# Variants of a nanobody against an Oscillatoriales DUF1822 family protein

The starting design was a nanobody (VHH) whose CDR1 and CDR3 loops rested against a helix, several strands and the adjoining loops of its target, a DUF1822 family protein from Oscillatoriales. All structures and binding outcomes described here were computed, not measured.

Target sequence: MTQIELKNHPVWQDLTEVIENLDANSLVREHLELCDYKICGYWDEEDKYYEEIILPRSLSAELVSNSIGVTNKKRWIQIKFVLKANNLLAQKLGELTIIYDENLQFLDENWQINIEFV

Starting nanobody sequence: QVQLVESGGGMVQPGGSLRLSCAASGFNFFFYLMSWVRRAPGKGPEWVSTIFNNGATTDYADSVKGRFTISRDNAKNTLYLQMNSLKPEDTALYYCAKESFDGGEDSYYWGQGTQVTVSS

A model of the two together, with the target as the first chain:
């Protein structure tokens, strides 16, 4: 049984302010430039292995969600993007999730790629 | 999936040298801190060294400082440990380690390890 009224807790305003002040577009562009728009080592849903996947540099990355996580020992920010082709069909190339610590230092990444469109 | 394959271990006399390698695949090696961890017979894991993705920022356990050098080649997805002035207490199974983050908890991937034996 919860002893805190969570719905109206003031923490939600603080979290919204943090998320609104993140520059997610700059973060994802910096990440993609650092990896040279390449994914090294990818297993698709059929367990096929791709040593390297090259993403088009013209892609658009659209923010899907921001989340902030907390445990007793750790705080992190998770930012999820959908990646689309920059053409009339705007085909979904996949998704990228980037995880940073509270100092915006990289912790982890997860890719989900639609291989047939890349 | 993450694969780490250590190699370069062997038997060597005290004062000798060995160079360990770790071949990494299944992840963007460039982004991750990489570490060496060792396990001596009958003991728990002991952190040895860590190298940052820039290849220049390094840290070492006091017991190996000055004798071991960690390095990485991001173009080859390979981590190295140059071990000089080896002592019998360096005898251990050496692992290459990658940290992962899932749901607020750290987890680690390791290889099978490579055995280093320094005969007394």
């Amino acid at each position: 049984m919860t002893q805190i009224e969570l719905k109206n807790h003031p923490v939600w305003q603080d979290l919204t302010e943090v998320i609104e002040n993140l520059d997610a577009n700059s973060l994802v562009r910096e990440h993609l430039e650092l990896c040279d728009y390449k994914i090294c080592g990818y297993w698709d849903e059929e367990d096929k292995y791709y040593e390297e996947i090259i993403l088009p540099r013209s892609l658009s990355a659209e923010l899907v969600s921001n989340s902030i996580g907390v445990t007793n020992k750790k705080r992190w920010i998770q930012i999820k993007f959908v990646l689309k082709a920059n053409n009339l069909l705007a085909q979904k190339l996949g998704e990228l999730t980037i995880i940073y610590d509270e100092n915006l230092q990289f912790l982890d990444e997860n890719w989900q790629i639609n291989i047939e469109f890349v | 999936q993450v694969q780490l394959v250590e190699s370069g271990g062997g038997m060597v006399q005290p004062g000798g040298s060995l160079r360990l390698s770790c071949a990494a695949s299944g992840f963007n090696f460039f982004f991750y801190l990489m570490s060496w961890v060792r396990r001596a017979p009958g003991k728990g894991p002991e952190w040895v060294s860590t190298i940052f993705n820039n290849g220049a920022t390094t840290d070492y356990a006091d017991s190996v400082k000055g004798r071991f050098t960690i390095s990485r080649d991001n173009a080859k997805n390979t981590l190295y440990l140059q071990m000089n002035s080896l002592k019998p207490e360096d005898t251990a199974l050496y692992y290459c380690a990658k940290e992962s983050f899932d749901g607020g908890e750290d987890s680690y991937y390791w290889g099978q390890g490579t055995q280093v034996t320094v005969s007394s």

Residues are numbered sequentially along each chain, without an antibody scheme. In CDR1, binder F27 and N28 hydrogen-bonded to the backbone of target C40, and N28 also to target E109. Binder F30 lay against target L34, and binder F31 against a largely nonpolar patch of target H31, L34, C35 and F106. Binder Y32 contacted target F106 and D108 and hydrogen-bonded to the latter.

In CDR3, binder S100 and the backbone of F101 also hydrogen-bonded to target D108. F101 nestled among target K74, W76, I99, L107 and D108, while binder D106 formed a salt bridge with target K74. This design was the first lead.

## 1. Y32H

Introduced into the starting design, Y32H produced a predicted loss in binding and was not kept. Tyrosine had both leaned on target F106 and hydrogen-bonded to target D108. The shorter histidine may be unable to do both, although the candidate could not be placed reliably enough to check.

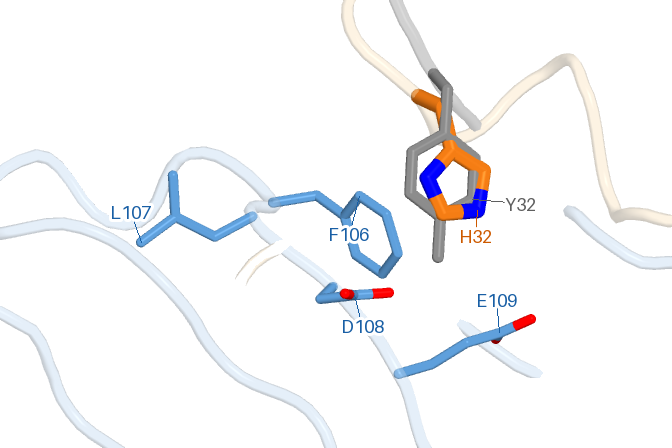
Y32H beside target F106 and D108, with the old side chain in gray, the new one in orange and target residues in blue. Throughout, dashed lines are the polar contacts of just the one model drawn; the description keeps to bonds found in a majority of the models.

## 2. F31Y/S100D

After F31Y/S100D, the binder was predicted to bind far more loosely, and the current lead stood. No dependable bound structure emerged. Tyrosine would add a hydroxyl at the nonpolar patch around target L34 and F106, and aspartate would put a negative charge where serine had bonded to target D108. Either could have been costly.

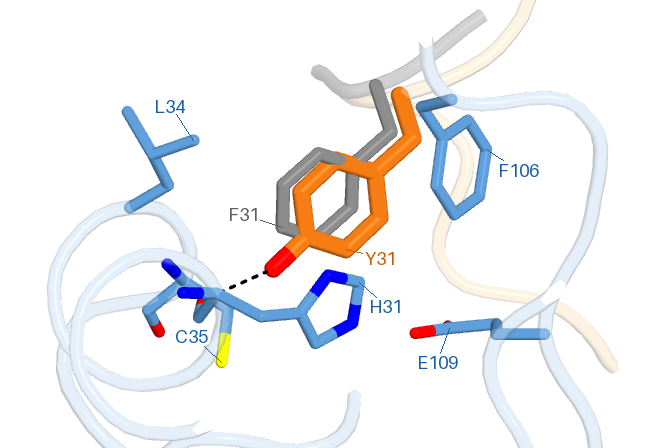
F31Y near target H31, L34, C35 and F106.

## 3. F30L/F31L

According to the structural model, F30L/F31L increased binding, and this candidate became the current lead. Binder L30 only grazed target L34, where phenylalanine had rested, while binder L31 kept contact with target H31, L34 and F106 but not C35. The hydrogen bonds from binder F27 and N28 to target C40, and from N28 to target E109, disappeared. These thinner contacts did not explain the gain, which could not be assigned to either leucine.

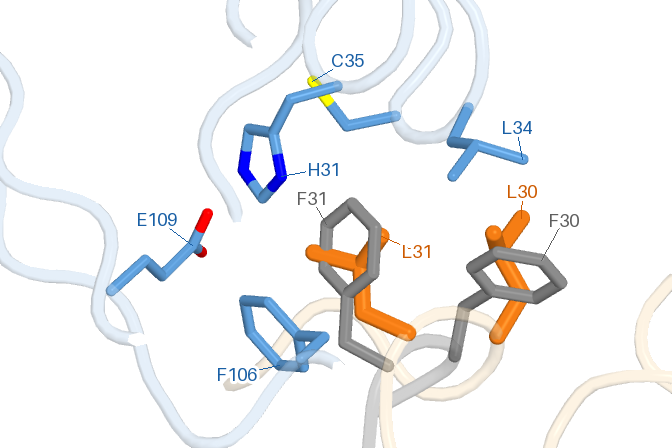
F30L and F31L near target H31, L34, C35 and F106.

## 4. G26L/Y32L

Once G26L/Y32L was made, the predicted interaction was severely undermined, and the pair was dropped. The binder's placement was uncertain. Leucine cannot reproduce the hydrogen bond from binder Y32 to target D108, and a side chain at binder position 26 might crowd target C40, G41 and Y49, which glycine had just brushed.

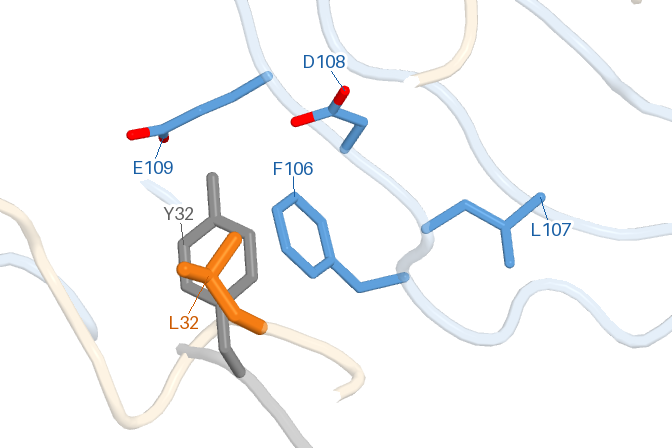
Y32L beside target F106, L107 and D108.

## 5. Y32F

In the current lead, Y32F produced a loss in computed binding and was not retained. The ring still lay against target F106 and D108, but the hydrogen bond to D108 was gone. Because only the hydroxyl had been removed, this comparison suggested that the bond contributed beyond the packing of the ring.

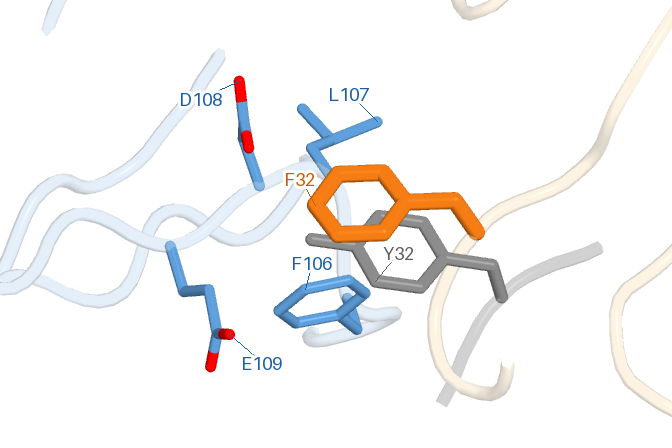
Y32F beside target F106 and D108.

## 6. L31T/Y32K

After L31T/Y32K, much looser binding was expected, so the current lead remained. The model gave no trustworthy arrangement of the complex. Threonine offers less nonpolar surface than leucine to target H31, L34 and F106. Lysine could in principle pair with target D108, but lacks the ring that had covered target F106.

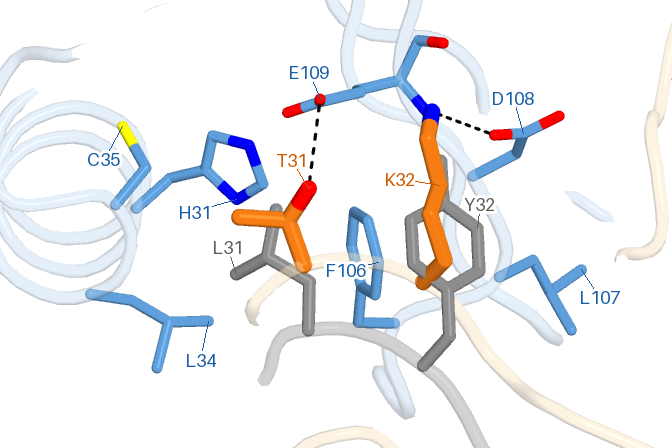
L31T and Y32K with target H31, L34, F106 and D108.

## 7. L31F/F101V

According to the model, L31F/F101V sharply decreased binding and was set aside. The new contacts could not be established. Phenylalanine at binder position 31 had been accommodated in the starting design, so suspicion fell on F101V, although it was not tested alone. Valine is probably too small to span target K74, W76, I99 and L107 as the ring had.

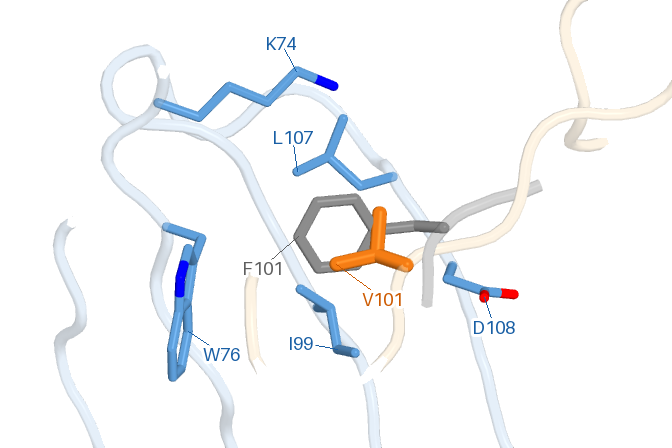
F101V among target K74, W76, I99 and L107.

## 8. F27M/Y32T

With F27M/Y32T in place, the modelled interaction was greatly weakened, and neither mutation was kept. No reliable binding geometry was found. Binder F27 had made only marginal contact with target C40, so losing the tyrosine's hold on target F106 and D108 seemed the likelier cause, though F27 may also have supported the loop.

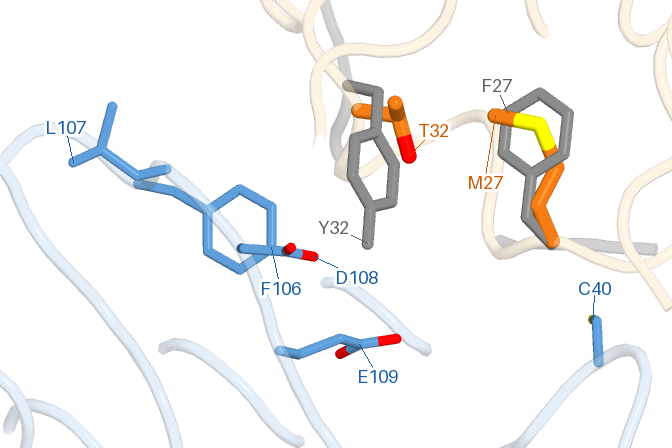
F27M and Y32T with target C40, F106 and D108.

## 9. F27R/N28S

Introduced into the current lead, F27R/N28S produced a large predicted loss in binding and was discarded. Binder N28 had rested on target C40, with F27 just reaching it. The candidate's orientation was unresolved, but serine may have given up that contact, or arginine may have disturbed CDR1 by replacing a nonpolar ring with a charge.

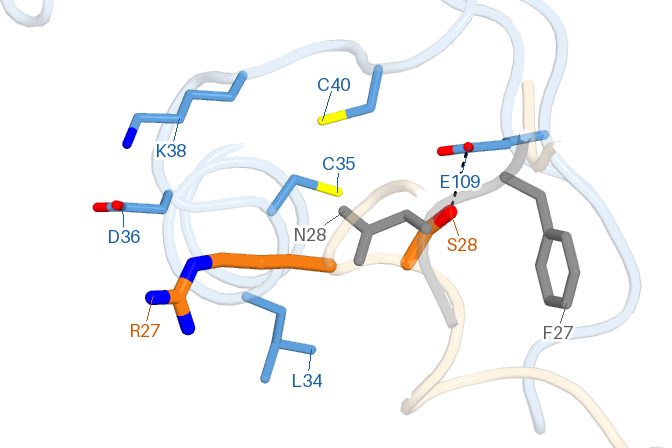
F27R and N28S near target K38, C40 and E109.

## 10. L30K/E99V

After L30K/E99V, the binder was predicted to bind more tightly, and both mutations were carried forward. Where leucine had skimmed target L34, binder K30 hydrogen-bonded to its backbone, contacted target C35 and formed a salt bridge with target D36. Binder L31 also gained contact with target C35.

Binder E99 had lacked a steady partner, whereas V99 lightly touched target L107. Lysine's long, positive side chain appeared well suited to the helix end and its neighbouring acid, but removing the glutamate may have helped too.

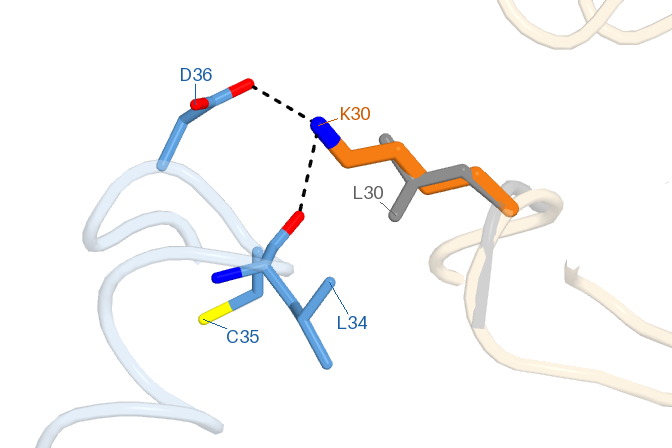
L30K beside target L34, C35 and D36.

## 11. L31W/S100R

The model indicated that L31W/S100R greatly decreased binding, leaving the current lead unchanged. It did not settle on a credible complex. Tryptophan may be too bulky for leucine's place against target H31, L34, C35 and F106. Arginine, despite its complementary charge, might not fit where serine had narrowly reached target D108.

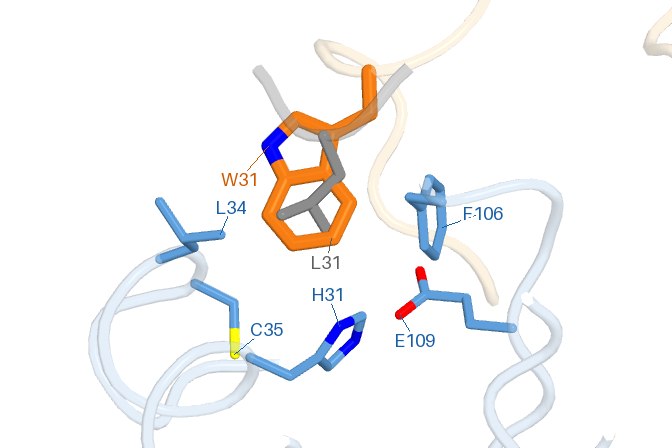
L31W near target H31, L34, C35 and F106.

## 12. G26I/F27W

Once G26I/F27W was made, the computed interaction was strongly undermined, and the candidate was rejected. Like the residues they replaced, binder I26 only brushed target C40, G41 and Y49, and binder W27 only brushed target C40. Meanwhile, binder L31 lost contact with target C35. The added bulk thus gained no packing and may have shifted CDR1.

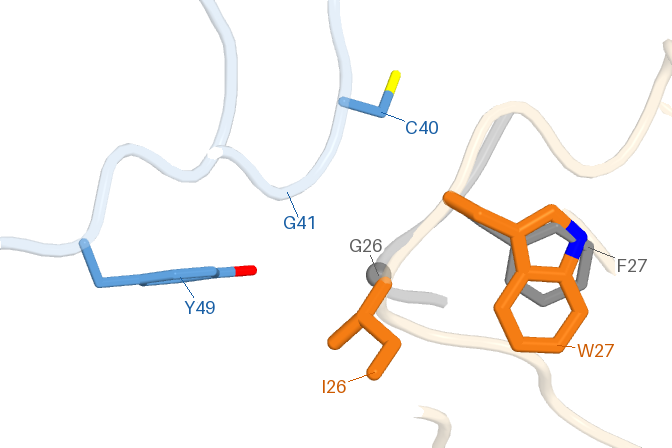
G26I and F27W beside target C40, G41 and Y49.

## 13. L31R/F101W

Added to the current lead, L31R/F101W produced a large loss in predicted binding and was not adopted. Binder R31 stayed against target H31, L34 and F106 and hydrogen-bonded to the histidine, but left target C35. Binder W101 kept the phenylalanine's contacts and added packing against target D108. The contacts did not account for so large a loss; partial burial of the arginine's charge or strain from the larger ring may have contributed.

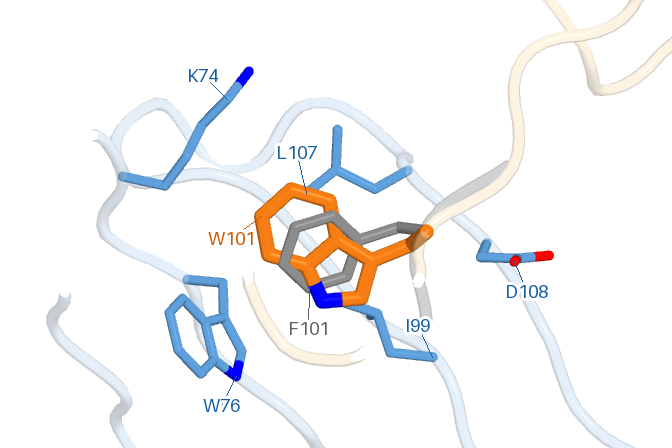
F101W among target K74, W76, I99, L107 and D108.

## 14. L33R

After L33R, tighter binding was predicted, and this candidate became the current lead. Leucine had made no persistent contact with the target, while arginine lay near the similarly charged target K74. That arrangement would ordinarily be repulsive, so the gain belonged to this mutation but was not explained by its contacts.

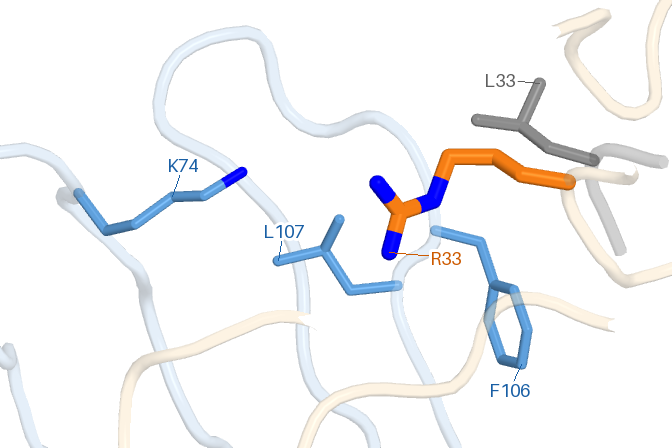
L33R near target K74, F106 and L107.

## 15. R33D

According to the structural model, R33D decreased binding by a wide margin, and arginine was retained. Aspartate removed the like-charge pairing with target K74 but found no stable partner. Elsewhere, binder Q1 lost a backbone hydrogen bond to target Y49, binder L31 parted from target H31, and binder F52 from target Q105. These scattered losses suggested that position 33 influenced how the whole nanobody sat.

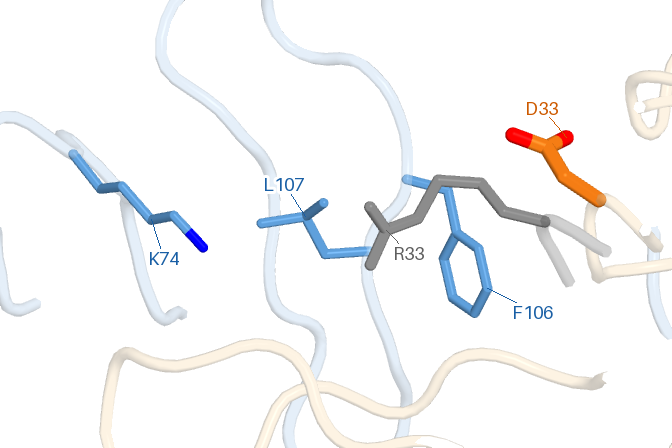
R33D near target K74, F106 and L107.

## 16. F27Y/L31V

Once F27Y/L31V was made, the predicted interaction remained about as strong as in the current lead, which was kept. Binder Y27 touched target C40 as lightly as phenylalanine had. Binder V31 held on to target L34, C35 and F106 but not H31, and binder R33 gained contact with target L107. A smaller nonpolar residue therefore seemed tolerable at binder position 31, at least alongside F27Y.

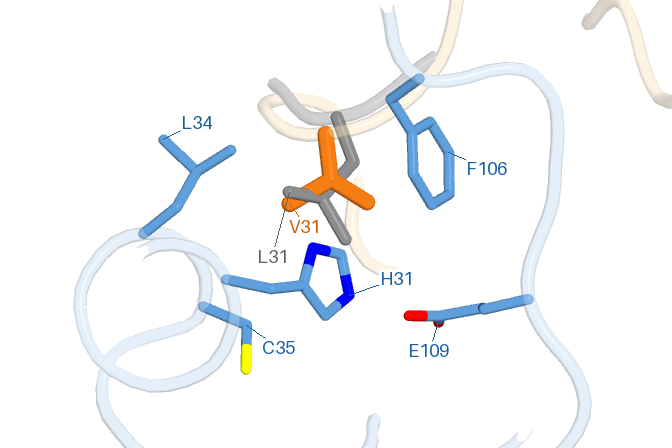
L31V near target H31, L34, C35 and F106.

## 17. G26D/G104P

Introduced into the current lead, G26D/G104P produced a steep loss in modelled binding and was dropped. Binder D26 turned a glancing contact with target Y49 into a hydrogen bond but approached the negative target E51, and binder Q1 lost its own bond to Y49. Binder P104 pressed on target T71, where glycine had skirted target T71, K74 and W76. Charge repulsion or the loss of glycine's backbone freedom may have outweighed the new contacts.

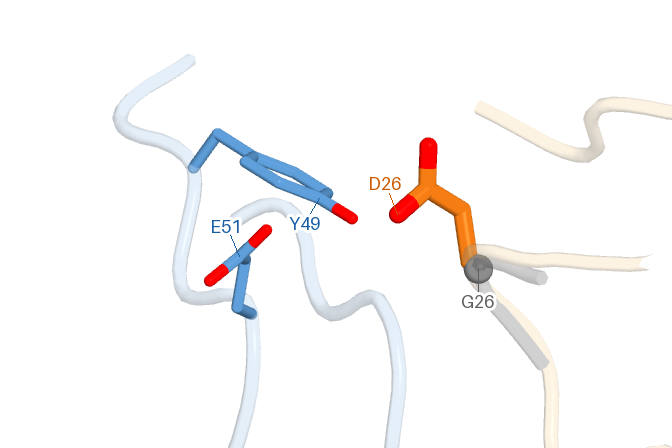
G26D beside target Y49 and E51.

## 18. Y32R/R33W

After Y32R/R33W, the binder was expected to bind far more loosely, and the current lead stood. Binder R32 formed a salt bridge with target D108 but gave up tyrosine's packing, and binder L31 also lost target F106. Binder W33 lay on target Q105, ending the charge pairing with target K74, and binder F101 gained packing on target D108. The new contacts apparently could not offset leaving F106, losing R33, or both.

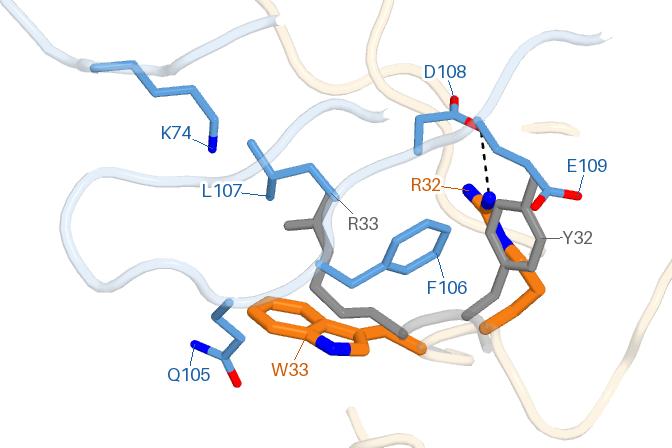
Y32R and R33W with target K74, Q105, F106 and D108.

## Final design and target preferences

The best design was candidate 14, which carried F30K/F31L/L33R/E99V relative to the start. It was predicted to bind far better than the starting design, with a confidently modelled interface.

Final nanobody sequence: QVQLVESGGGMVQPGGSLRLSCAASGFNFKLYRMSWVRRAPGKGPEWVSTIFNNGATTDYADSVKGRFTISRDNAKNTLYLQMNSLKPEDTALYYCAKVSFDGGEDSYYWGQGTQVTVSS

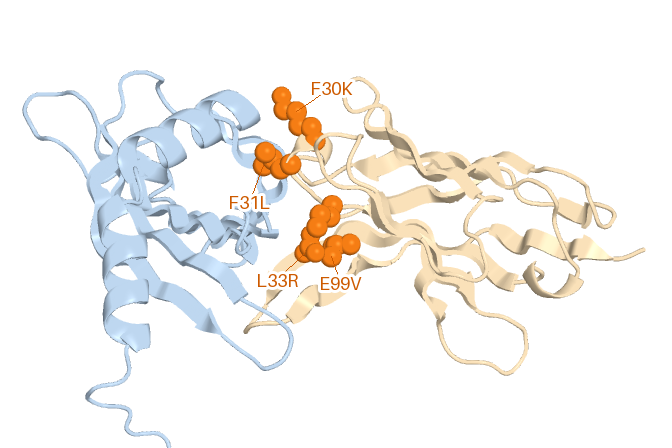
The final complex, with the target in pale blue, the binder in pale orange and side chains that differ from the start as orange spheres.

The predictions favored a binder anchored by aromatic residues around target F106, L107 and D108. Binder position 32 was best as tyrosine, with its ring on target F106 and its hydroxyl bonded to target D108; every candidate that replaced it fared worse. Binder position 101 suited phenylalanine, set against target K74, W76, I99 and L107, although valine and tryptophan were tried only with other mutations.

Around these anchors, the predictions favored a modest nonpolar side chain, leucine or perhaps valine, at binder position 31 for the patch around target L34 and F106. Complementary charges completed the interface, with binder K30 facing target D36 and binder D106 facing target K74. V99 came with K30, so its own contribution remained unknown. At binder position 33, arginine was preferred to leucine and aspartate, contrary to simple charge matching.

The predictions disfavored candidates with polar, charged or very large residues at binder position 31, a charge at position 100, the F27R/N28S pair, or replacements of binder G26 and G104. Each of these cautions rested on paired mutations. Added hydrogen bonds or salt bridges were not enough to improve computed binding in candidates that also replaced these glycines or aromatic anchors.